The target is a DUF1499 domain-containing protein from Balneolaceae.

Target sequence: MTSSKVKHPLPPCPKTPNCIRTSETFEAGLEKVYESFTHVFDEEAHEWEVIDPKRIELHAVYRIPVFGWKDDVDVIMEESGGSTTVYIRSASREGAYDLGVNKRRANRILKKVTEAISE

Starting nanobody (VHH), numbered sequentially along the chain: EVQLVESGGGVVQPGGSLRLSCAASGFTFNDYIMYWYRQAAGIERELIASINSEGSTIYVDSVKGRFTISRDNSENTMYLQMNSLRAEDTGLYYCAALLEELIELEGAEDSYYWGQGTLVTVSS

Predicted complex (target, then binder):
Amino acid sequence: MTSSKVKHPLPPCPKTPNCIRTSETFEAGLEKVYESFTHVFDEEAHEWEVIDPKRIELHAVYRIPVFGWKDDVDVIMEESGGSTTVYIRSASREGAYDLGVNKRRANRILKKVTEAISE
Amino acid sequence: EVQLVESGGGVVQPGGSLRLSCAASGFTFNDYIMYWYRQAAGIERELIASINSEGSTIYVDSVKGRFTISRDNSENTMYLQMNSLRAEDTGLYYCAALLEELIELEGAEDSYYWGQGTLVTVSS
């Protein structure tokens, strides 16, 4: 059986530290993972929407009130073999530096989804 | 209990330098973003510099290139090196701390720990 490598479908980050692009595979079906992400975005995001329901592509906007900044979080989900792979990108709209916020946010979102799936 | 204690303020001539320190205790310093604010008489306190737990920094334009924020996580201390001081830099300088995961929270400033301030006077 030949394995294939799937390219990360979200755009690469610029060289600045205010962007993270990563992926994680969850041992759960698409519906459970999707519902977990929408719950996290309902609680945390300034706003969010489904960009493409066929591909399961979500877009959320987060705010940093102290600076008045907005950051974009993009998520694509792909189910295979009872597992779901999530591709996530979190990036600031402006500047080059973000005090590490995008990296911490992406990790926090993925951790909350992991916890929600385990319940 | 939580304490932030600023030191190093004083009187200096225009063009001079000062180094401020903020000694922290009572919380896990490495989990916090640290800030310097300043307040001139009759004006609201303004943010001038920020530094996260890993050393990444942001400055307001009025101090960029003149001020350098830094931190020593092993000493639980933050610093502000102020060079090329100007009369408009006169004011009360405060350190502040915010748990890093709260930076996205609406009203995050209500969760800051604050010091009492150290006075910087730039006069000829």

The structures described here, and every gain, loss or lack of effect, are computed rather than measured.

For binding to the target, T57K in the binder's CDR2 is predicted to be neutral. The threonine only grazes target Y97 and L99, and the lysine does the same. A longer, positively charged side chain makes no real difference, which suggests that this position lies at the margin of the interface. The starting design remains the baseline.

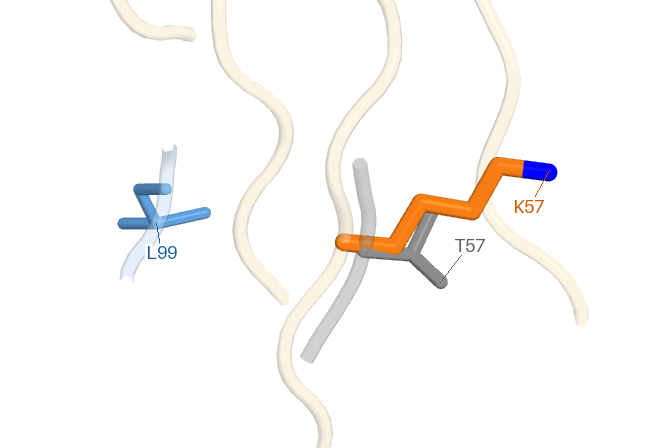
T57K beside target L99, with the old side chain in gray, the new one in orange and the target in blue. Only one of the repeated predictions is pictured each time, with dashes for its possible hydrogen bonds; the description keeps to bonds found in a majority of the models.

If we introduce E104S in CDR3, what we see is looser predicted binding. In the baseline, the glutamate rests against target I64 and V101 and forms salt bridges with R105 and R108, arginines about a turn apart on a target helix. The serine variant cannot be placed reliably on the target, so we have no new contacts to read. Serine is small and uncharged, and losing the pairing with those arginines is the likely cost.

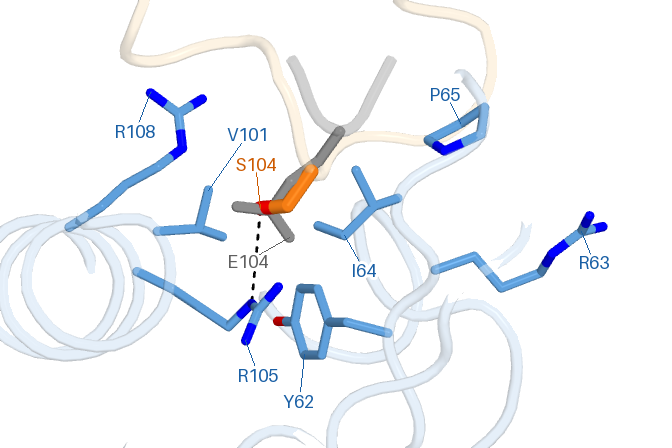
E104S among target I64, V101, R105 and R108.

E104F is worth a look, because it is predicted to impair binding. Phenylalanine could in principle offer more hydrophobic surface to target I64 and V101, but it has no negative charge to replace the glutamate's salt bridges with R105 and R108. No dependable binding geometry emerges, and the inference is that nonpolar bulk cannot stand in for the carboxylate.

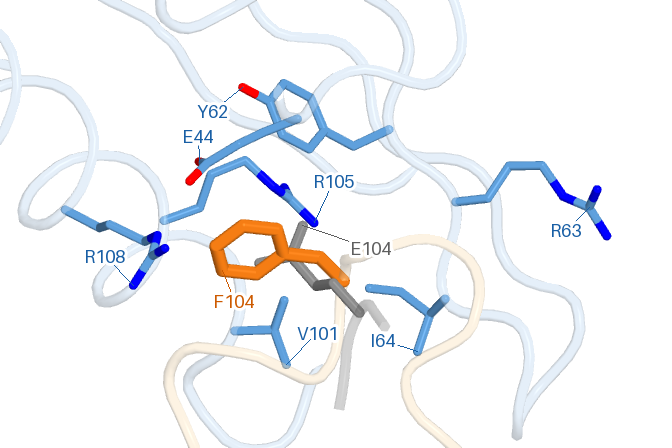
E104F with target E44, I64, V101, R105 and R108 around it.

It seems that the N52L variant, altered in CDR2, binds the target less strongly than the baseline in the prediction. The binder's asparagine lies against target L99 and also makes a hydrogen bond to that residue's backbone. Leucine is similar in size, but its side chain cannot make such a bond. That is a plausible explanation, although the variant's position on the target is too uncertain to confirm it.

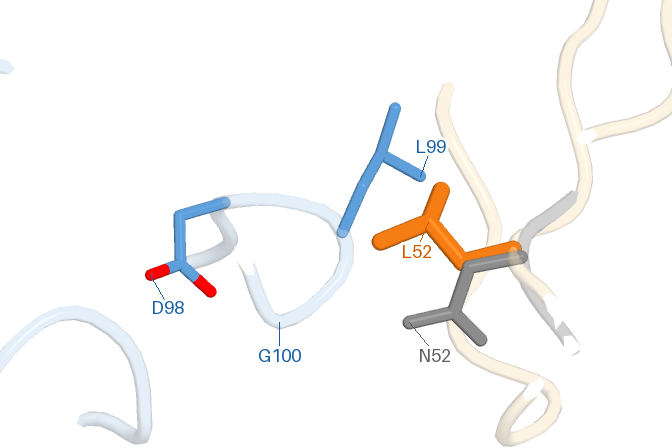
N52L, laid onto the earlier design's pose, next to target D98, L99 and G100.

S50K, also in CDR2, is computed to be detrimental to binding. The small serine sits against target L99, a hydrophobic loop residue, and with lysine in its place the complex is no longer well defined. A long side chain may not fit here, and burying a charge beside a leucine would mean shedding water with little in return. The baseline keeps S50.

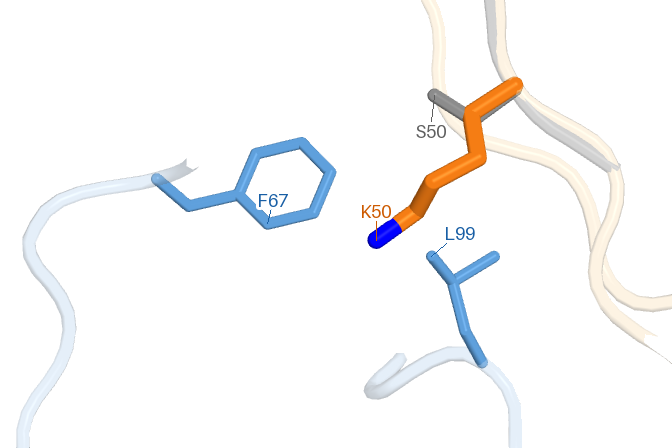
S50K, superimposed on the earlier design's pose, with target F67 and L99.

If we introduce L105I in CDR3, predicted binding holds steady. The binder's leucine makes only glancing contact with target P65, as does the isoleucine. Moving the branch point of a side chain can matter in a tight pocket, but this one appears too loosely engaged for its shape to count. The change is not carried forward.

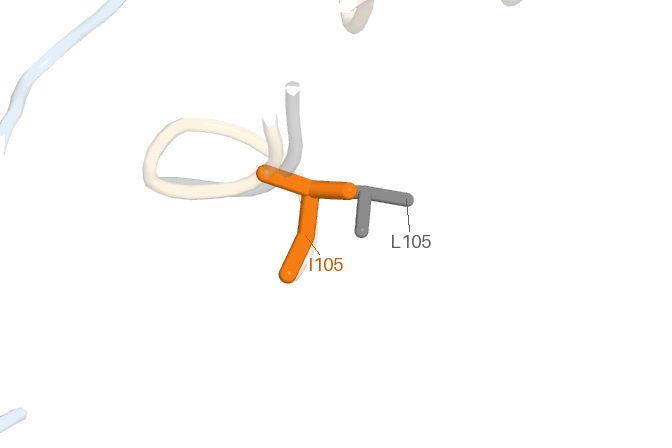
L105I, with no target residue close enough to be drawn.

S50R deserves a look, because it is predicted to impair binding severely. The serine's contact with target L99 gives way to a complex with no trustworthy arrangement. Arginine, like lysine, is long and positively charged, and its guanidinium group is bulkier still. Both results suggest that binder position 50 has little tolerance for a large cation, though they cannot separate size from charge.

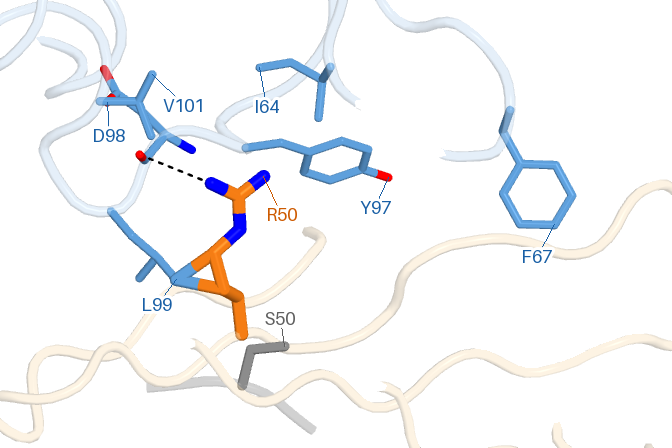
S50R amid target I64, F67, Y97, L99 and V101.

Back in CDR3, the E104R variant is expected to bind the target far less strongly than the baseline. The change reverses the charge of the residue that pairs with target R105 and R108. The variant has no reliable placement, but in the original geometry it would bring an arginine up to an already positive patch, presumably turning attraction into repulsion.

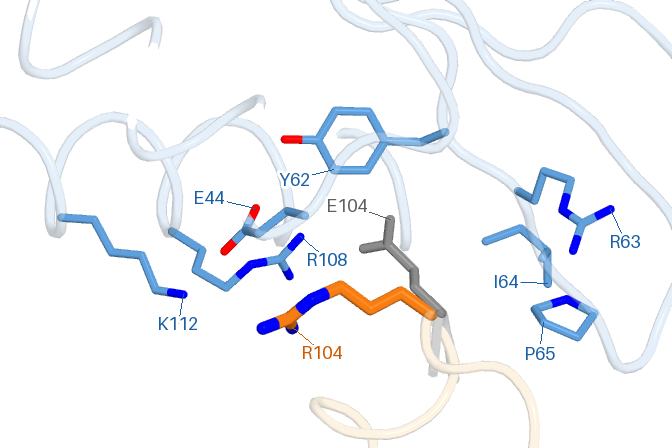
E104R, laid onto the earlier design's pose, near target E44, R63, I64, R108 and K112.

For binding to the target, E104Y is predicted to be strongly detrimental. Tyrosine has a hydroxyl that can form hydrogen bonds, but it is neutral and cannot reproduce the glutamate's salt bridges to target R105 and R108. Its rigid ring may also crowd I64 and V101. The modelled complex is too uncertain to show why it fares worse than phenylalanine.

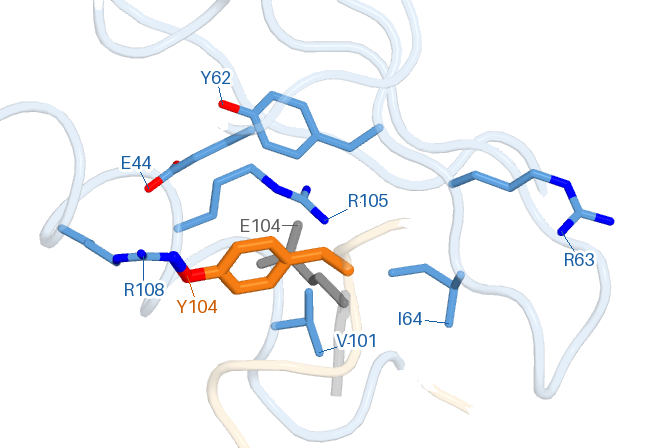
E104Y alongside target Y62, I64, V101, R105 and R108.

With E104W, we see looser binding in the prediction. Tryptophan puts the largest aromatic side chain where the glutamate meets target I64, V101 and the helical arginines, and again the binder finds no convincing position. Aromatic rings can stack against arginine, but none of those tried here seems to make up for the missing acid.

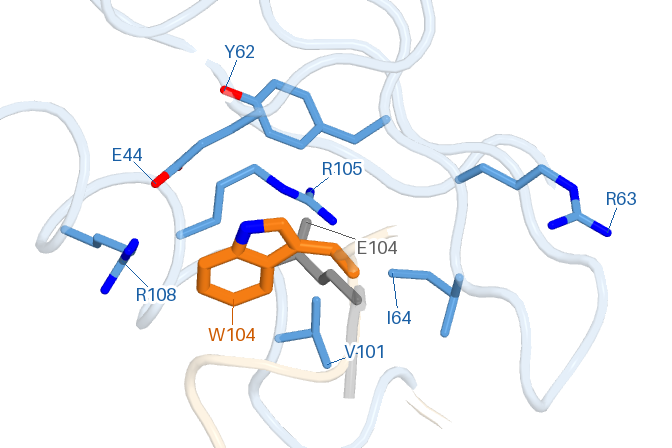
E104W surrounded by target R63, I64, V101, R105 and R108.

L105Q is worth a look, because it leaves predicted binding about where it was. Glutamine brushes target P65 as lightly as leucine does. Some contacts appear elsewhere, with binder I58 reaching target F67 and D98, and binder Y112 reaching target V66, yet they bring no clear benefit. In this baseline, position 105 accepts a polar side chain about as readily as a hydrophobic one, and the leucine stays.

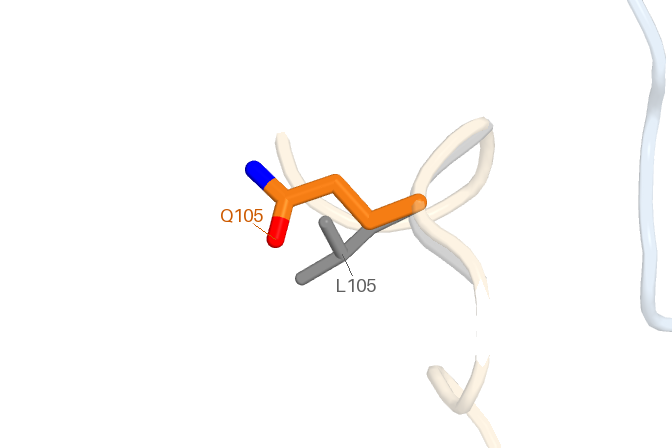
L105Q, with no target residue near enough to appear.

It seems that the E104D variant binds the target far more strongly than the baseline, as modelled. Aspartate keeps the negative charge on a side chain shorter by one methylene. The salt bridges to target R105 and R108 persist, as does the contact with V101, while the residue gives up I64 and now packs against R105.

The surrounding interface adjusts too. Binder E101 gains a backbone hydrogen bond to target R108, binder I103 picks up target V66, and binder I58 meets target F67. A reasonable reading is that the shorter acid lets CDR3 settle closer to the helix while still satisfying the arginines. E104D is carried forward as the new baseline.

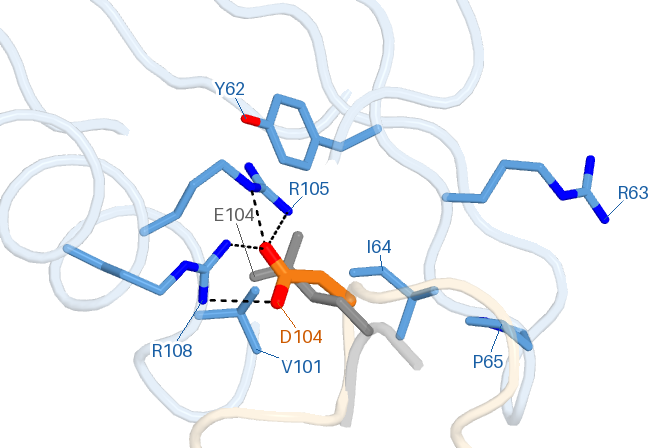
E104D with target I64, V101, R105 and R108.

Against this baseline, D104T is predicted to be highly detrimental to binding. Threonine is close to aspartate in size, but it is branched near the backbone and has no charge for target R105 and R108. The defined contacts with those arginines and V101 give way to an uncertain complex. Taken with serine, this argues that a short side chain is not enough without the carboxylate.

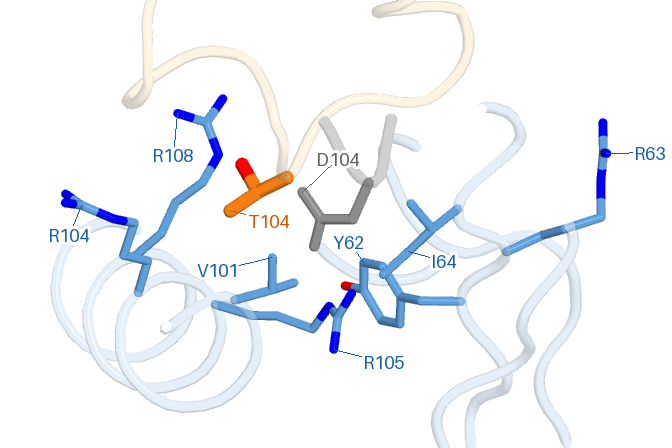
D104T near target V101, R104, R105 and R108.

If we introduce S56G in CDR2, what we see is tighter predicted binding. The baseline's serine lies against target L99, whereas glycine only skims Y97 and L99, so the contacts do not explain the gain. Glycine can adopt backbone angles that are unfavorable for other residues, and it may let CDR2 sit more comfortably against the target loop, but that is conjecture. S56G joins E104D in the baseline.

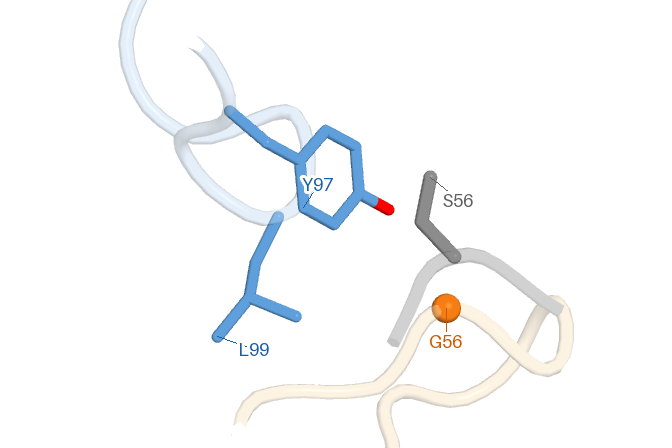
S56G beside target Y97 and L99.

D104E merits a look, because it is computed to impair binding greatly. The restored glutamate still forms salt bridges with target R105 and R108, still lies against V101 and R105, and even regains I64. The losses fall on its neighbors in the binder: I103 comes away from target V66 and V101, and L105 from target E44. The longer acid apparently makes its own contacts at the expense of the loop's overall fit. Aspartate is thus preferred with either serine or glycine at position 56, and it stays.

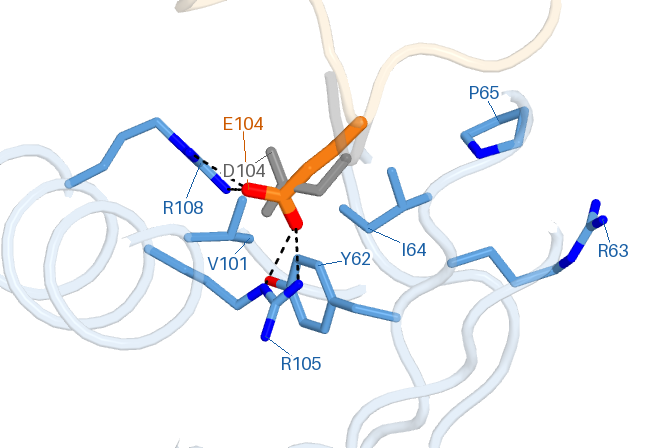
D104E among target I64, P65, V101, R105 and R108.

Made on the current baseline, the N52L variant is predicted to bind the target far less strongly. This time the contacts can be read: the binder's leucine still rests against target L99, but the hydrogen bond to the L99 backbone is gone. That supports the earlier inference that the asparagine's amide matters and that hydrophobic contact alone cannot replace it. N52 is retained.

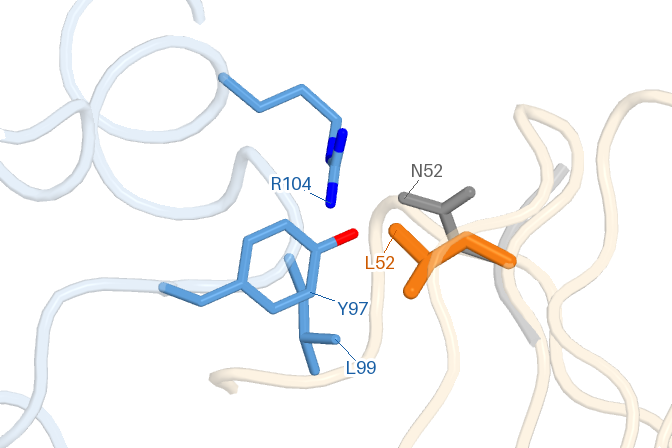
N52L with target Y97, L99 and R104.

The best design overall carries E104D and S56G. It is predicted to bind far more strongly than the starting nanobody, and its interface is modelled with confidence.

Final sequence: EVQLVESGGGVVQPGGSLRLSCAASGFTFNDYIMYWYRQAAGIERELIASINSEGGTIYVDSVKGRFTISRDNSENTMYLQMNSLRAEDTGLYYCAALLEELIDLEGAEDSYYWGQGTLVTVSS

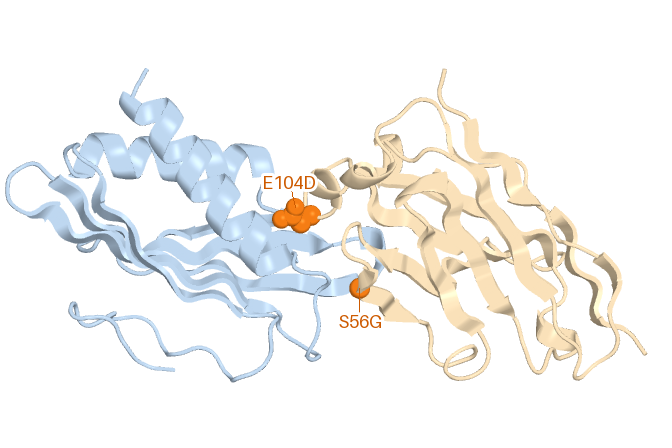
The whole final complex, with the target in pale blue, the binder in pale orange and the changes E104D and S56G as orange spheres.

What the predictions favor most clearly for this target is a short acid at binder position 104, packed against target V101 and R105 and paired with R105 and R108. Aspartate does much better than glutamate, and small neutral, aromatic and positive side chains are all best avoided. Binder E100 extends the charge pairing along the same helix through a salt bridge with target R104.

At the target loop around L99, the predictions favor asparagine at binder position 52, where it can hydrogen bond to the backbone as leucine cannot. They also favor serine over lysine or arginine at 50, and glycine over serine at 56.

The target's hydrophobic surface is covered by binder I58 against F67, W69, Y97 and L99, binder I103 against I64, V66 and V101, CDR1 residue Y35 against V66, and framework residue L47 against F67. These positions, like E100, are never varied, so the case for their side chains rests on the modelled contacts alone. Binder positions 57 and 105 tolerate the changes tried in the starting design, with no predicted gain. Overall, the predictions favor keeping that hydrophobic cover, the backbone hydrogen bond and the acids facing the arginines, with compact side chains at 50, 56 and 104.